# Redesigning a Three-Helix Minibinder Against a Plant Autophagy-Related Protein, One Substitution at a Time

The target is an autophagy-related protein from the flowering plants (Mesangiospermae), and the chain used here may be only one domain of it. Autophagy is the process by which cells break down and recycle their own contents.

Target sequence: MFFCEWLLRYLSRFCLLSKFFILISEKRQAEASRIREKYPDRIPVIVEKAERSAIPDIDKKKYLVPADLTVGQFVYVIRKRINLSAEKAIFMFVNNTLPPTASMMSTIYEAHRDEDGYLYMMYNGENTFGSSYDDMLVD

The binder is a minibinder of 68 residues, folded into three helices.

Starting binder sequence: DAGIIIRGMKYLDSKNRRELIRILKEFRRRMMELERRGEATPENIRKVERWLRRKLIKFMKKVLKEMQ

Predicted complex (target, then binder):
């Protein structure tokens, strides 16, 4: 349920991990900034499968989508990318919530973009946002 | 700080995320074992810390190479 505070506090003393993630974050922030400057009508999106989901994995995780694409249209793109059978369900989450399918991706981006400039989305075959690394860290 | 580590997990694919978590859980296990045995001396703690540093450096080098 809770990540172990002792472990997190201890790891803070090792600047190594913190510096590692800061470096990666800075690289992503610079990448997203360049994309937004060069393609101001596009939304940079990162898509991942929910942890422990049986739905097929995706081979391409980074997308540059038109700002006026709807969430429903993007879900269709993801369905095709993972070759999901028409009778199988897929649910796309942003910040653990299911966005309205009629919303434009630009609206979702403005409301939910990460500080690194990407919009993060997660997909699952079930209407649950999944139990990502929180479960894996809890004893 | 610790929030950076938790938020940073999103930058790892699921395979690398599981590997990092495995390393951290083993570190916790080793530290807890030292405490349980009354053997959490500075020397023994430093030995576990050296093991962790070695594992983390190897892991980070792998991830950074993959990002090229």
């Amino acid at each position: 349920m809770f990540f172990c505070e002792w472990l997190l506090r201890y790891l803070s003393r090792f600047c190594l991990l913190s510096k590692f993630f800061i470096l990666i974050s800075e690289k992503r922030q610079a990448e997203a900034s360049r994309i937004r400057e060069k393609y101001p009508d596009r939304i940079p999106v990162i898509v991942e499968k929910a942890e422990r989901s049986a739905i097929p994995d995706i081979d391409k995780k980074k997308y540059l989508v038109p700002a006026d694409l709807t969430v429903g249209q993007f879900v269709y793109v993801i369905r095709k990318r993972i070759n999901l059978s028409a009778e199988k369900a897929i649910f796309m989450f942003v910040n653990n919530t299911l966005p309205p399918t009629a919303s434009m991706m630009s609206t979702i981006y403005e409301a939910h973009r990460d500080e690194d400039g990407y919009l993060y989305m997660m997909y699952n075959g079930e209407n649950t946002f999944g139990s990502s690394y929180d479960d894996m860290l809890v004893d | 700080d610790a929030g950076i580590i938790i938020r940073g997990m999103k930058y790892l694919d699921s395979k690398n995320r599981r590997e990092l978590i495995r390393i951290l859980k083993e570190f916790r296990r080793r530290m807890m074992e030292l405490e349980r045995r009354g053997e959490a001396t500075p020397e023994n703690i430093r030995k576990v810390e050296r093991w962790l540093r070695r594992k983390l450096i190897k892991f980070m080098k792998k991830v950074l190479k993959e990002m090229q």

Structures and outcomes alike are computed, not measured: each outcome reflects how a structure prediction model rated that variant's interface, and whether any of these designs really binds is unknown.

In the starting model, the binder lies against a greasy stretch of target helix that includes Leu8, Leu11, Leu16, Leu17, Phe20 and Phe21. All three binder helices add oily side chains there. Charge frames this patch. The binder's Arg17 and Arg18 pair with the target's Glu48 and Glu51, its Lys10 pairs with the target's Asp114, and its Arg28 reaches the target's Asp139. Each design below changes one binder residue in the running best, which at first is the starting binder.

## M60Q

Here's the takeaway for M60Q: predicted binding holds steady. The running best keeps Met60.

Position 60 is on the binder's third helix, where Met60 lies against the target's Leu16 and Phe20. In the model, Gln60 touches the same two residues, and its side chain adds a hydrogen bond to the backbone of Leu16. The new polar contact may simply offset the loss of a greasier side chain.

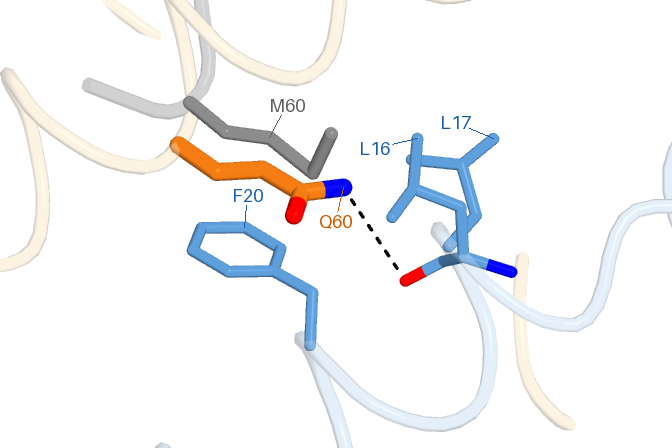
Close-up of M60Q, with the old side chain in gray, the new one in orange, and the target's Leu16, Leu17 and Phe20 in blue. The close-ups each come from a single predicted structure, whose polar contacts are dashed; some don't hold up in repeat predictions, and the text doesn't count them.

## R28D

The R28D variant was built from the running best. Toward the target, it is predicted to be neither stronger nor weaker, so Arg28 stays.

This residue is on the binder's second helix. Arg28 packed against the target's Trp6 and formed a salt bridge with Asp139, the last residue of the target chain. Asp28 has the opposite charge and keeps only the Trp6 contact. The binder's Ala2, Ile6 and Leu24 also lose modelled contacts with the target's Leu8 and Leu11. These losses would suggest a cost, and the contacts don't explain why none was predicted.

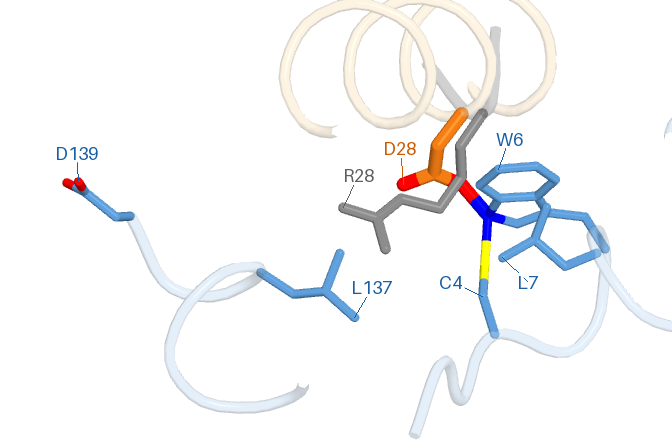
Close-up of R28D, with the target's Cys4, Trp6, Leu7, Leu137 and Asp139.

## M67E

In the M67E variant, the bond with the target is predicted to be stronger than in the running best. Glu67 is carried forward.

Position 67 is near the end of the third helix. Met67 rested on the target's Ile24 and Lys27, in a neighborhood rich in positive charge. Glu67 forms salt bridges with the target's Arg28 and Lys62, while its backbone hydrogen-bonds to Lys27 and Lys62. It also sits near Glu31, a like charge that should count against it. The likely reason for the gain is that a negative side chain suits this basic surface better than a neutral one.

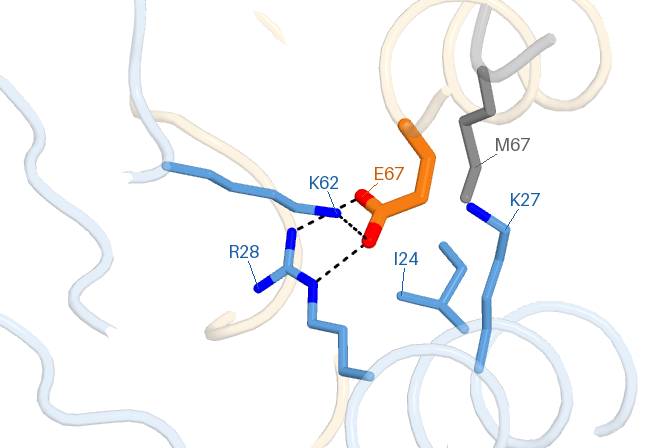
Close-up of M67E, with the target's Ile24, Lys27, Arg28 and Lys62.

## L56Y

L56Y is predicted to render the binder far less potent at binding the target. Leu56 stays.

Leu56, on the third helix, packs against the target's Leu16. Tyr56 touches both Leu16 and Leu17, so the direct contact actually grows. Elsewhere, though, the binder's Ile4 loses its contact with the target's Ser18. The bulkier, more polar tyrosine may fit poorly in this greasy spot, although the contacts alone don't account for so large a drop.

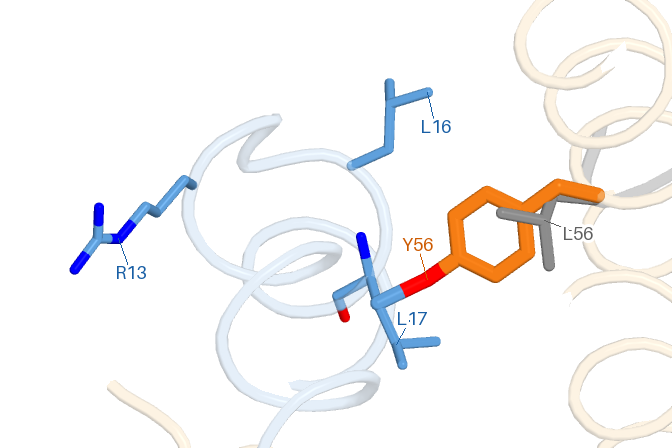
Close-up of L56Y, with the target's Arg13, Leu16 and Leu17.

## R18M

The predicted affinity of the R18M variant, set against the running best, comes out even. Arg18 is kept.

Arg18, on the second helix, formed a salt bridge with the target's Glu51. Met18 has no charge to offer and makes only slight contact with that residue. The loss may matter little because the binder's neighboring Arg17 can also pair with Glu51.

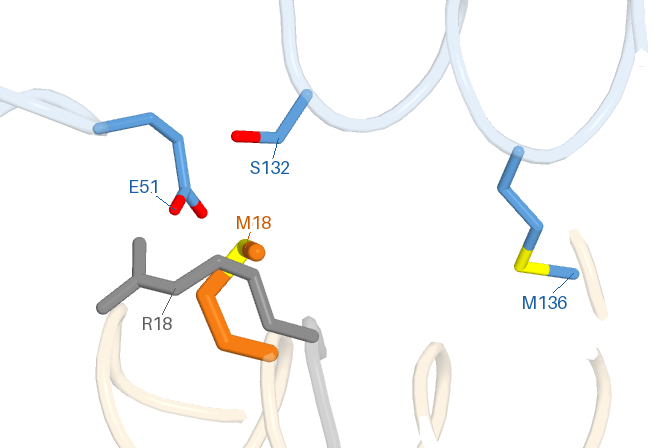
Close-up of R18M, with the target's Glu51, Ser132 and Met136.

## M60Q, with Glu67 in place

Here's the takeaway for M60Q on the updated binder: predicted binding again holds steady, and Met60 remains.

This time Gln60 keeps its contact with the target's Phe20 but not the one with Leu16, and the hydrogen bond to the Leu16 backbone is absent. The binder's Met31 also loses its contact with the target's Trp6. That the prediction stays level with or without the hydrogen bond suggests the bond is worth little here.

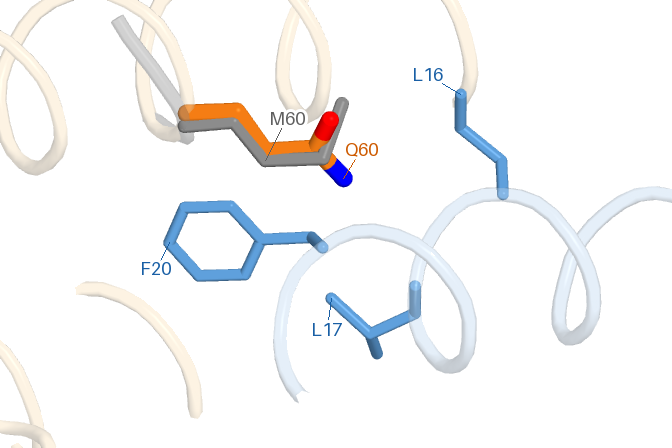
Close-up of M60Q in the binder carrying Glu67, with the target's Leu16, Leu17 and Phe20.

## F27M

The F27M variant was built from the running best. Toward the target, it is predicted to be neither stronger nor weaker, and Phe27 stays.

Phe27, on the second helix, packs against the target's Tyr10. Met27 keeps that contact and also touches the target's Leu7. Both side chains are large and hydrophobic, which probably explains why either one serves.

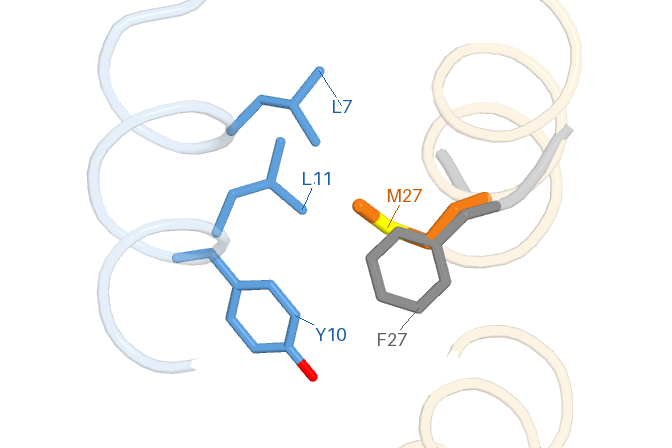
Close-up of F27M, with the target's Leu7, Tyr10 and Leu11.

## E67V

In the E67V variant, the bond with the target is predicted to be weaker than in the running best. Glu67 stays.

Valine removes the charge that M67E had introduced. The salt bridges to the target's Arg28 and Lys62 vanish, as do the backbone hydrogen bonds to Lys27 and Lys62, leaving Val67 with only a passing touch on Lys27. Small gains appear elsewhere: the binder's Lys10 packs on the target's Tyr120, and the binder's Lys25 and Arg28 hydrogen-bond to the target's backbone. They evidently don't make up the difference. The result fits the idea that this spot favors a negative charge.

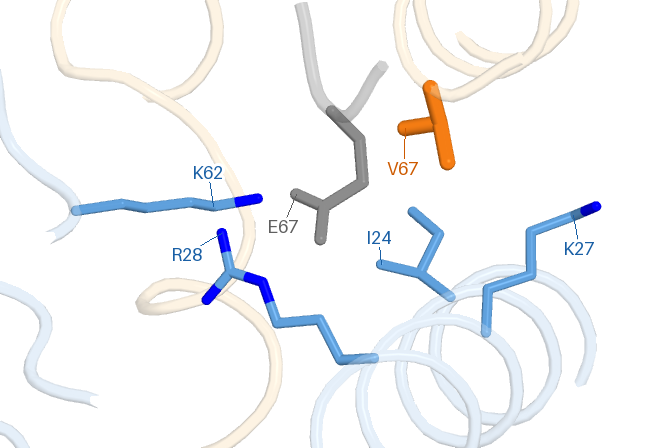
Close-up of E67V, with the target's Ile24, Lys27, Arg28 and Lys62.

## G8F

G8F is predicted to render the binder far less potent at binding the target. Gly8 is retained.

Gly8 is on the first helix and hardly meets the target's Phe21. Phe8 packs on both Phe21 and Ser18, yet contacts disappear around it: the binder's Ile4 lets go of Ser18, Leu20 of Leu17, and Met31 of Trp6. The binder's Leu64 and Glu67 do pick up the target's Ile24. A plausible reading is that a large ring has no room where the helix runs close to the target, and disturbs the fit of its neighbors.

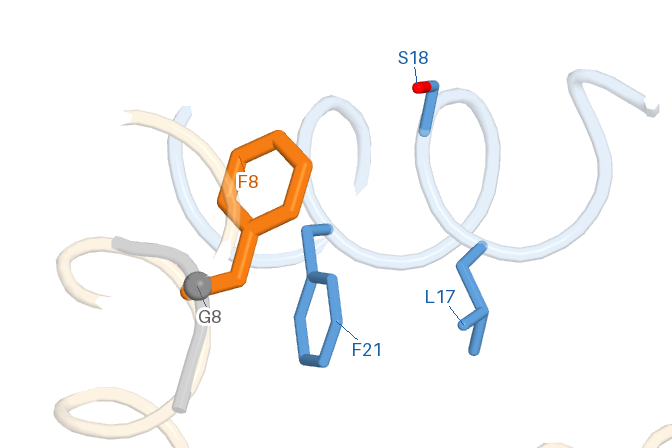
Close-up of G8F, with the target's Leu17, Ser18 and Phe21.

## E49S

The predicted affinity of the E49S variant, set against the running best, comes out even. Glu49 stays.

Position 49 is on the third helix. In the running best, Glu49 had no lasting contact with the target, whereas Ser49 forms a hydrogen bond with the target's Tyr10. With little to lose and a single polar contact to gain, a level result is unsurprising.

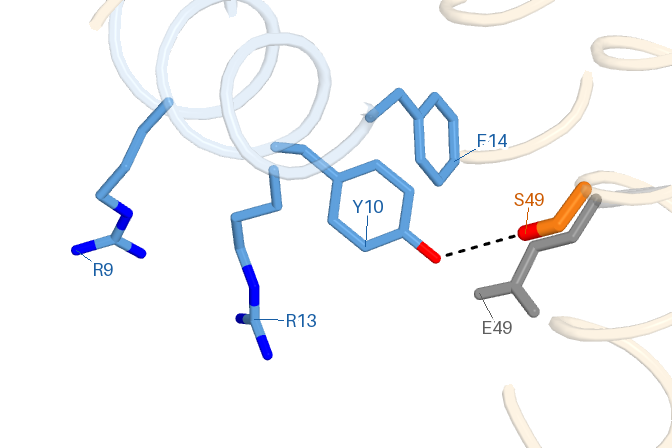
Close-up of E49S, with the target's Arg9, Tyr10, Arg13 and Phe14.

## Y11K

Here's the takeaway for Y11K: predicted binding improves. Lys11 is carried forward alongside Glu67.

Position 11 is at the end of the first helix. Tyr11 packed on the target's Ile24, Ser25 and Arg28 and hydrogen-bonded to Ser25. Lys11 gives up those contacts, keeps the backbone hydrogen bond to Arg28, packs on Tyr120, and forms salt bridges with Asp114 and Asp116. The binder's neighboring Lys10 loses its own salt bridge to Asp114, so part of this is an exchange. The likely benefit is a positive charge placed beside two acidic residues.

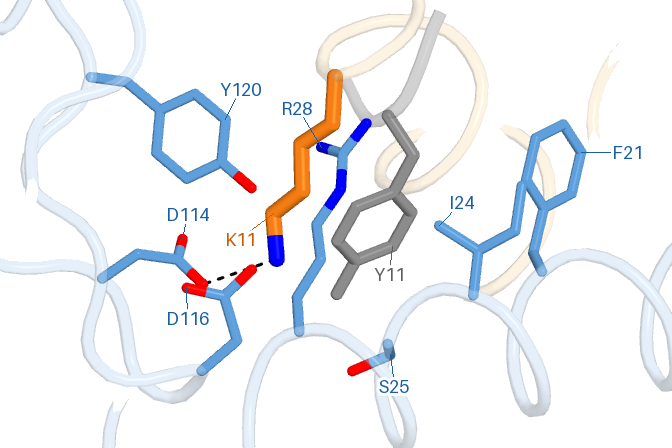
Close-up of Y11K, with the target's Phe21, Ile24, Ser25, Arg28, Asp114, Asp116 and Tyr120.

## M60Q, with Lys11 in place

This M60Q variant was built from the newest running best. Toward the target, it is predicted to be neither stronger nor weaker, and Met60 stays once more.

Gln60 touches the target's Leu16 and Phe20, as Met60 does, and its side chain again hydrogen-bonds to the Leu16 backbone. The binder's Arg28 also gains a hydrogen bond to the backbone of the target's Leu137. As before, the polar gain and the lost greasiness may cancel out.

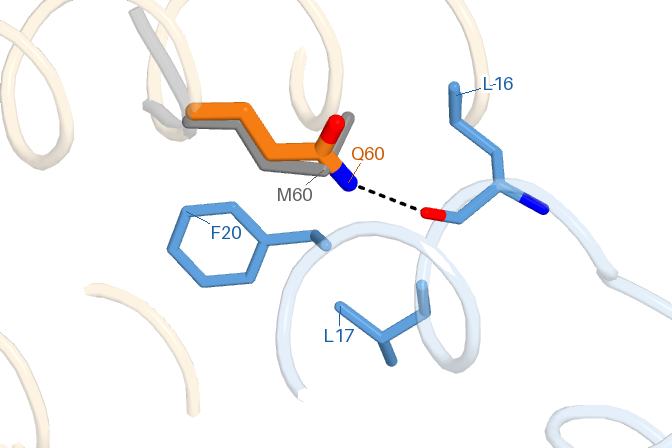
Close-up of M60Q in the binder carrying Lys11 and Glu67, with the target's Leu16, Leu17 and Phe20.

## I5L

In the I5L variant, the bond with the target is predicted to be as strong as in the running best. Ile5 stays.

Ile5, on the first helix, packs on the target's Leu11 and Leu17. Leu5 keeps Leu17, drops Leu11, and reaches Ser18 and Phe21 instead, while the binder's Lys10 loses its contact with Tyr133. The two side chains are equally greasy and similar in size, which likely makes them interchangeable here.

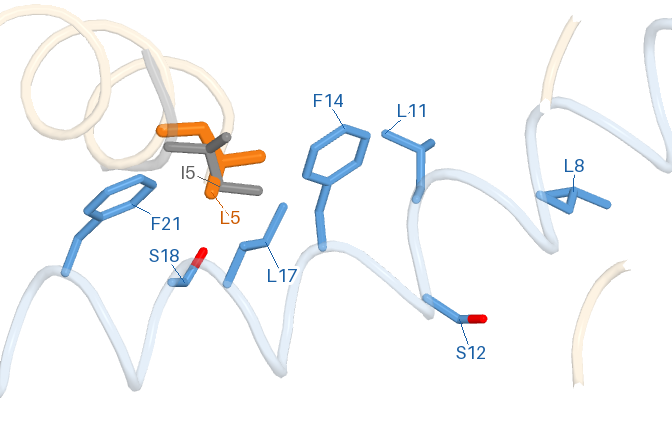
Close-up of I5L, with the target's Leu8, Leu11, Ser12, Phe14, Leu17, Ser18 and Phe21.

## S14N

S14N is predicted to render the binder more potent at binding the target. Asn14 joins Lys11 and Glu67 in the running best.

Position 14 is at the start of the second helix. Ser14 hydrogen-bonded to the target's Glu48 through both its backbone and its side chain. Asn14 keeps the backbone bond, packs on Glu48 and Glu51, and uses its side chain to hydrogen-bond to the backbone of Lys49. The longer polar side chain probably helps by reaching more of this strand and its edge.

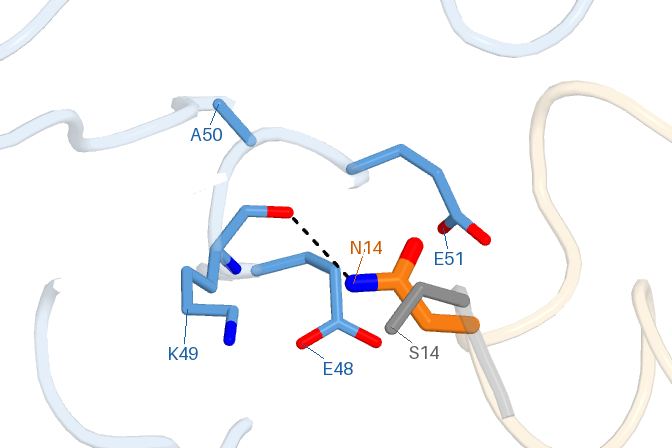
Close-up of S14N, with the target's Glu48, Lys49, Ala50 and Glu51.

## A2S

The predicted affinity of the A2S variant, set against the running best, comes out even. Ala2 stays.

Ala2, near the start of the first helix, only grazes the target's Leu8 and Ser12. Ser2 settles more firmly on Leu8, while the binder's Ile21 loses its contact with Met136. Both side chains are small, so little was likely to change.

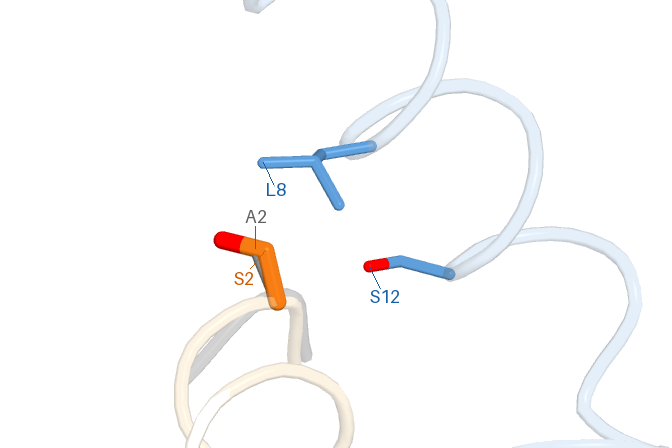
Close-up of A2S, with the target's Leu8 and Ser12.

## N14K

Here's the takeaway for N14K: predicted binding deteriorates. Asn14 stays.

Lys14 forms a salt bridge with the target's Asp57 and still packs on Glu51. In exchange, it loses the hydrogen bonds to Glu48 and to the backbone of Lys49, and its positive charge now lies close to that of Lys49. That repulsion, along with the lost hydrogen bonds, may outweigh the new salt bridge.

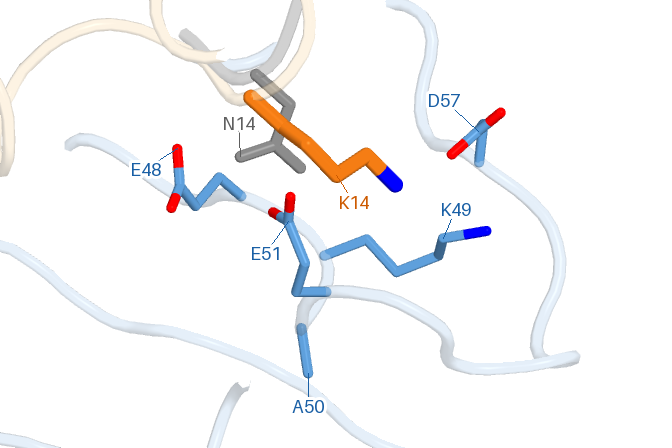
Close-up of N14K, with the target's Glu48, Lys49, Ala50, Glu51 and Asp57.

## E67P

The E67P variant was built from the running best. Toward the target, it is predicted to be by far the weaker binder, and Glu67 stays.

Glu67 had been pairing with the target's Arg28 and Lys62 and packing on Ile24. With Pro67, the model could not settle on a trustworthy placement of the binder, so there are no new contacts to compare. Proline carries no charge and tends to disrupt helices, and either trait could contribute.

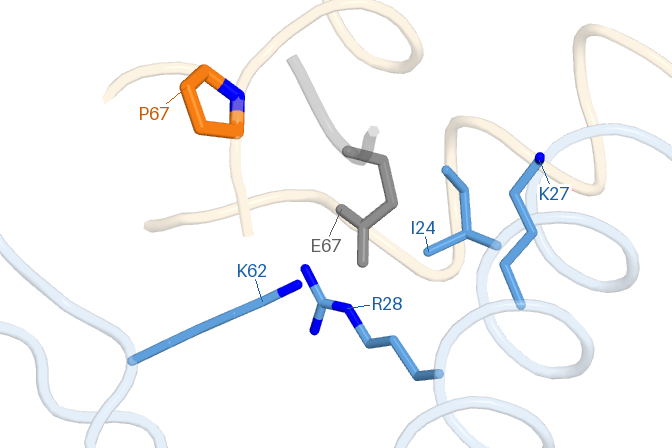
Close-up of E67P, with the variant laid onto the earlier design's pose and the target's Ile24, Lys27, Arg28 and Lys62 shown.

## The best design

The best design overall carries Y11K, S14N and M67E, and is predicted to bind far better than the starting binder.

Final binder sequence: DAGIIIRGMKKLDNKNRRELIRILKEFRRRMMELERRGEATPENIRKVERWLRRKLIKFMKKVLKEEQ

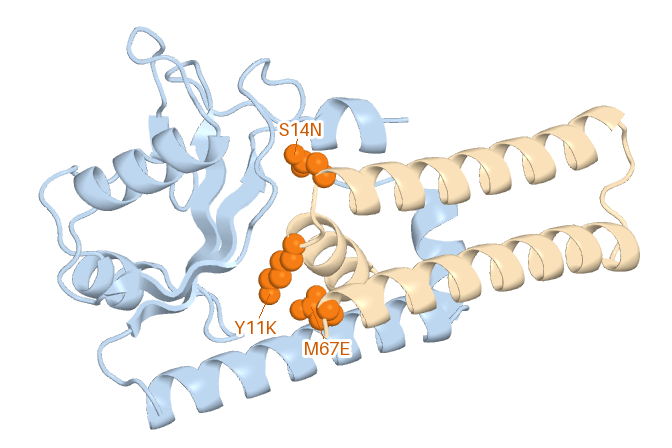
The whole final complex, with the target in pale blue, the binder in pale orange, and the side chains that differ from the start as orange spheres.

## What this target wants from a binder

The predictions favor a greasy center with well-matched polar and charged contacts around it. In the final model, the binder's Ile4, Ile5, Leu20, Leu24, Phe27, Phe59, Met60, Val63 and Leu64 cover the target's oily helical surface. Most of these were never varied, so their individual importance is untested. Where swaps were tried, the surface looked tolerant: leucine matched isoleucine at position 5, methionine matched phenylalanine at 27, and glutamine matched methionine at 60 in every background tested.

The clearest gains came at the edges, each from a single substitution. Position 67 favors glutamate, facing the target's Arg28 and Lys62; methionine and valine were both predicted to be weaker there, and proline far weaker. Position 11 favors lysine over tyrosine, near Asp114 and Asp116. Position 14 favors asparagine, which bonds to the strand around Glu48 and Lys49, over both serine and lysine.

Not every charged contact pays, however. Losing the salt bridge from the binder's Arg18 or Arg28 carried no predicted cost, so a salt bridge in a model is no guarantee of a gain.

What to avoid is mostly bulk in tight places. The predictions favor keeping glycine at position 8 and leucine at position 56, since the larger aromatic side chains tried there touched more of the target directly and still came out far behind. A new contact is worth having only if the rest of the interface can keep its fit.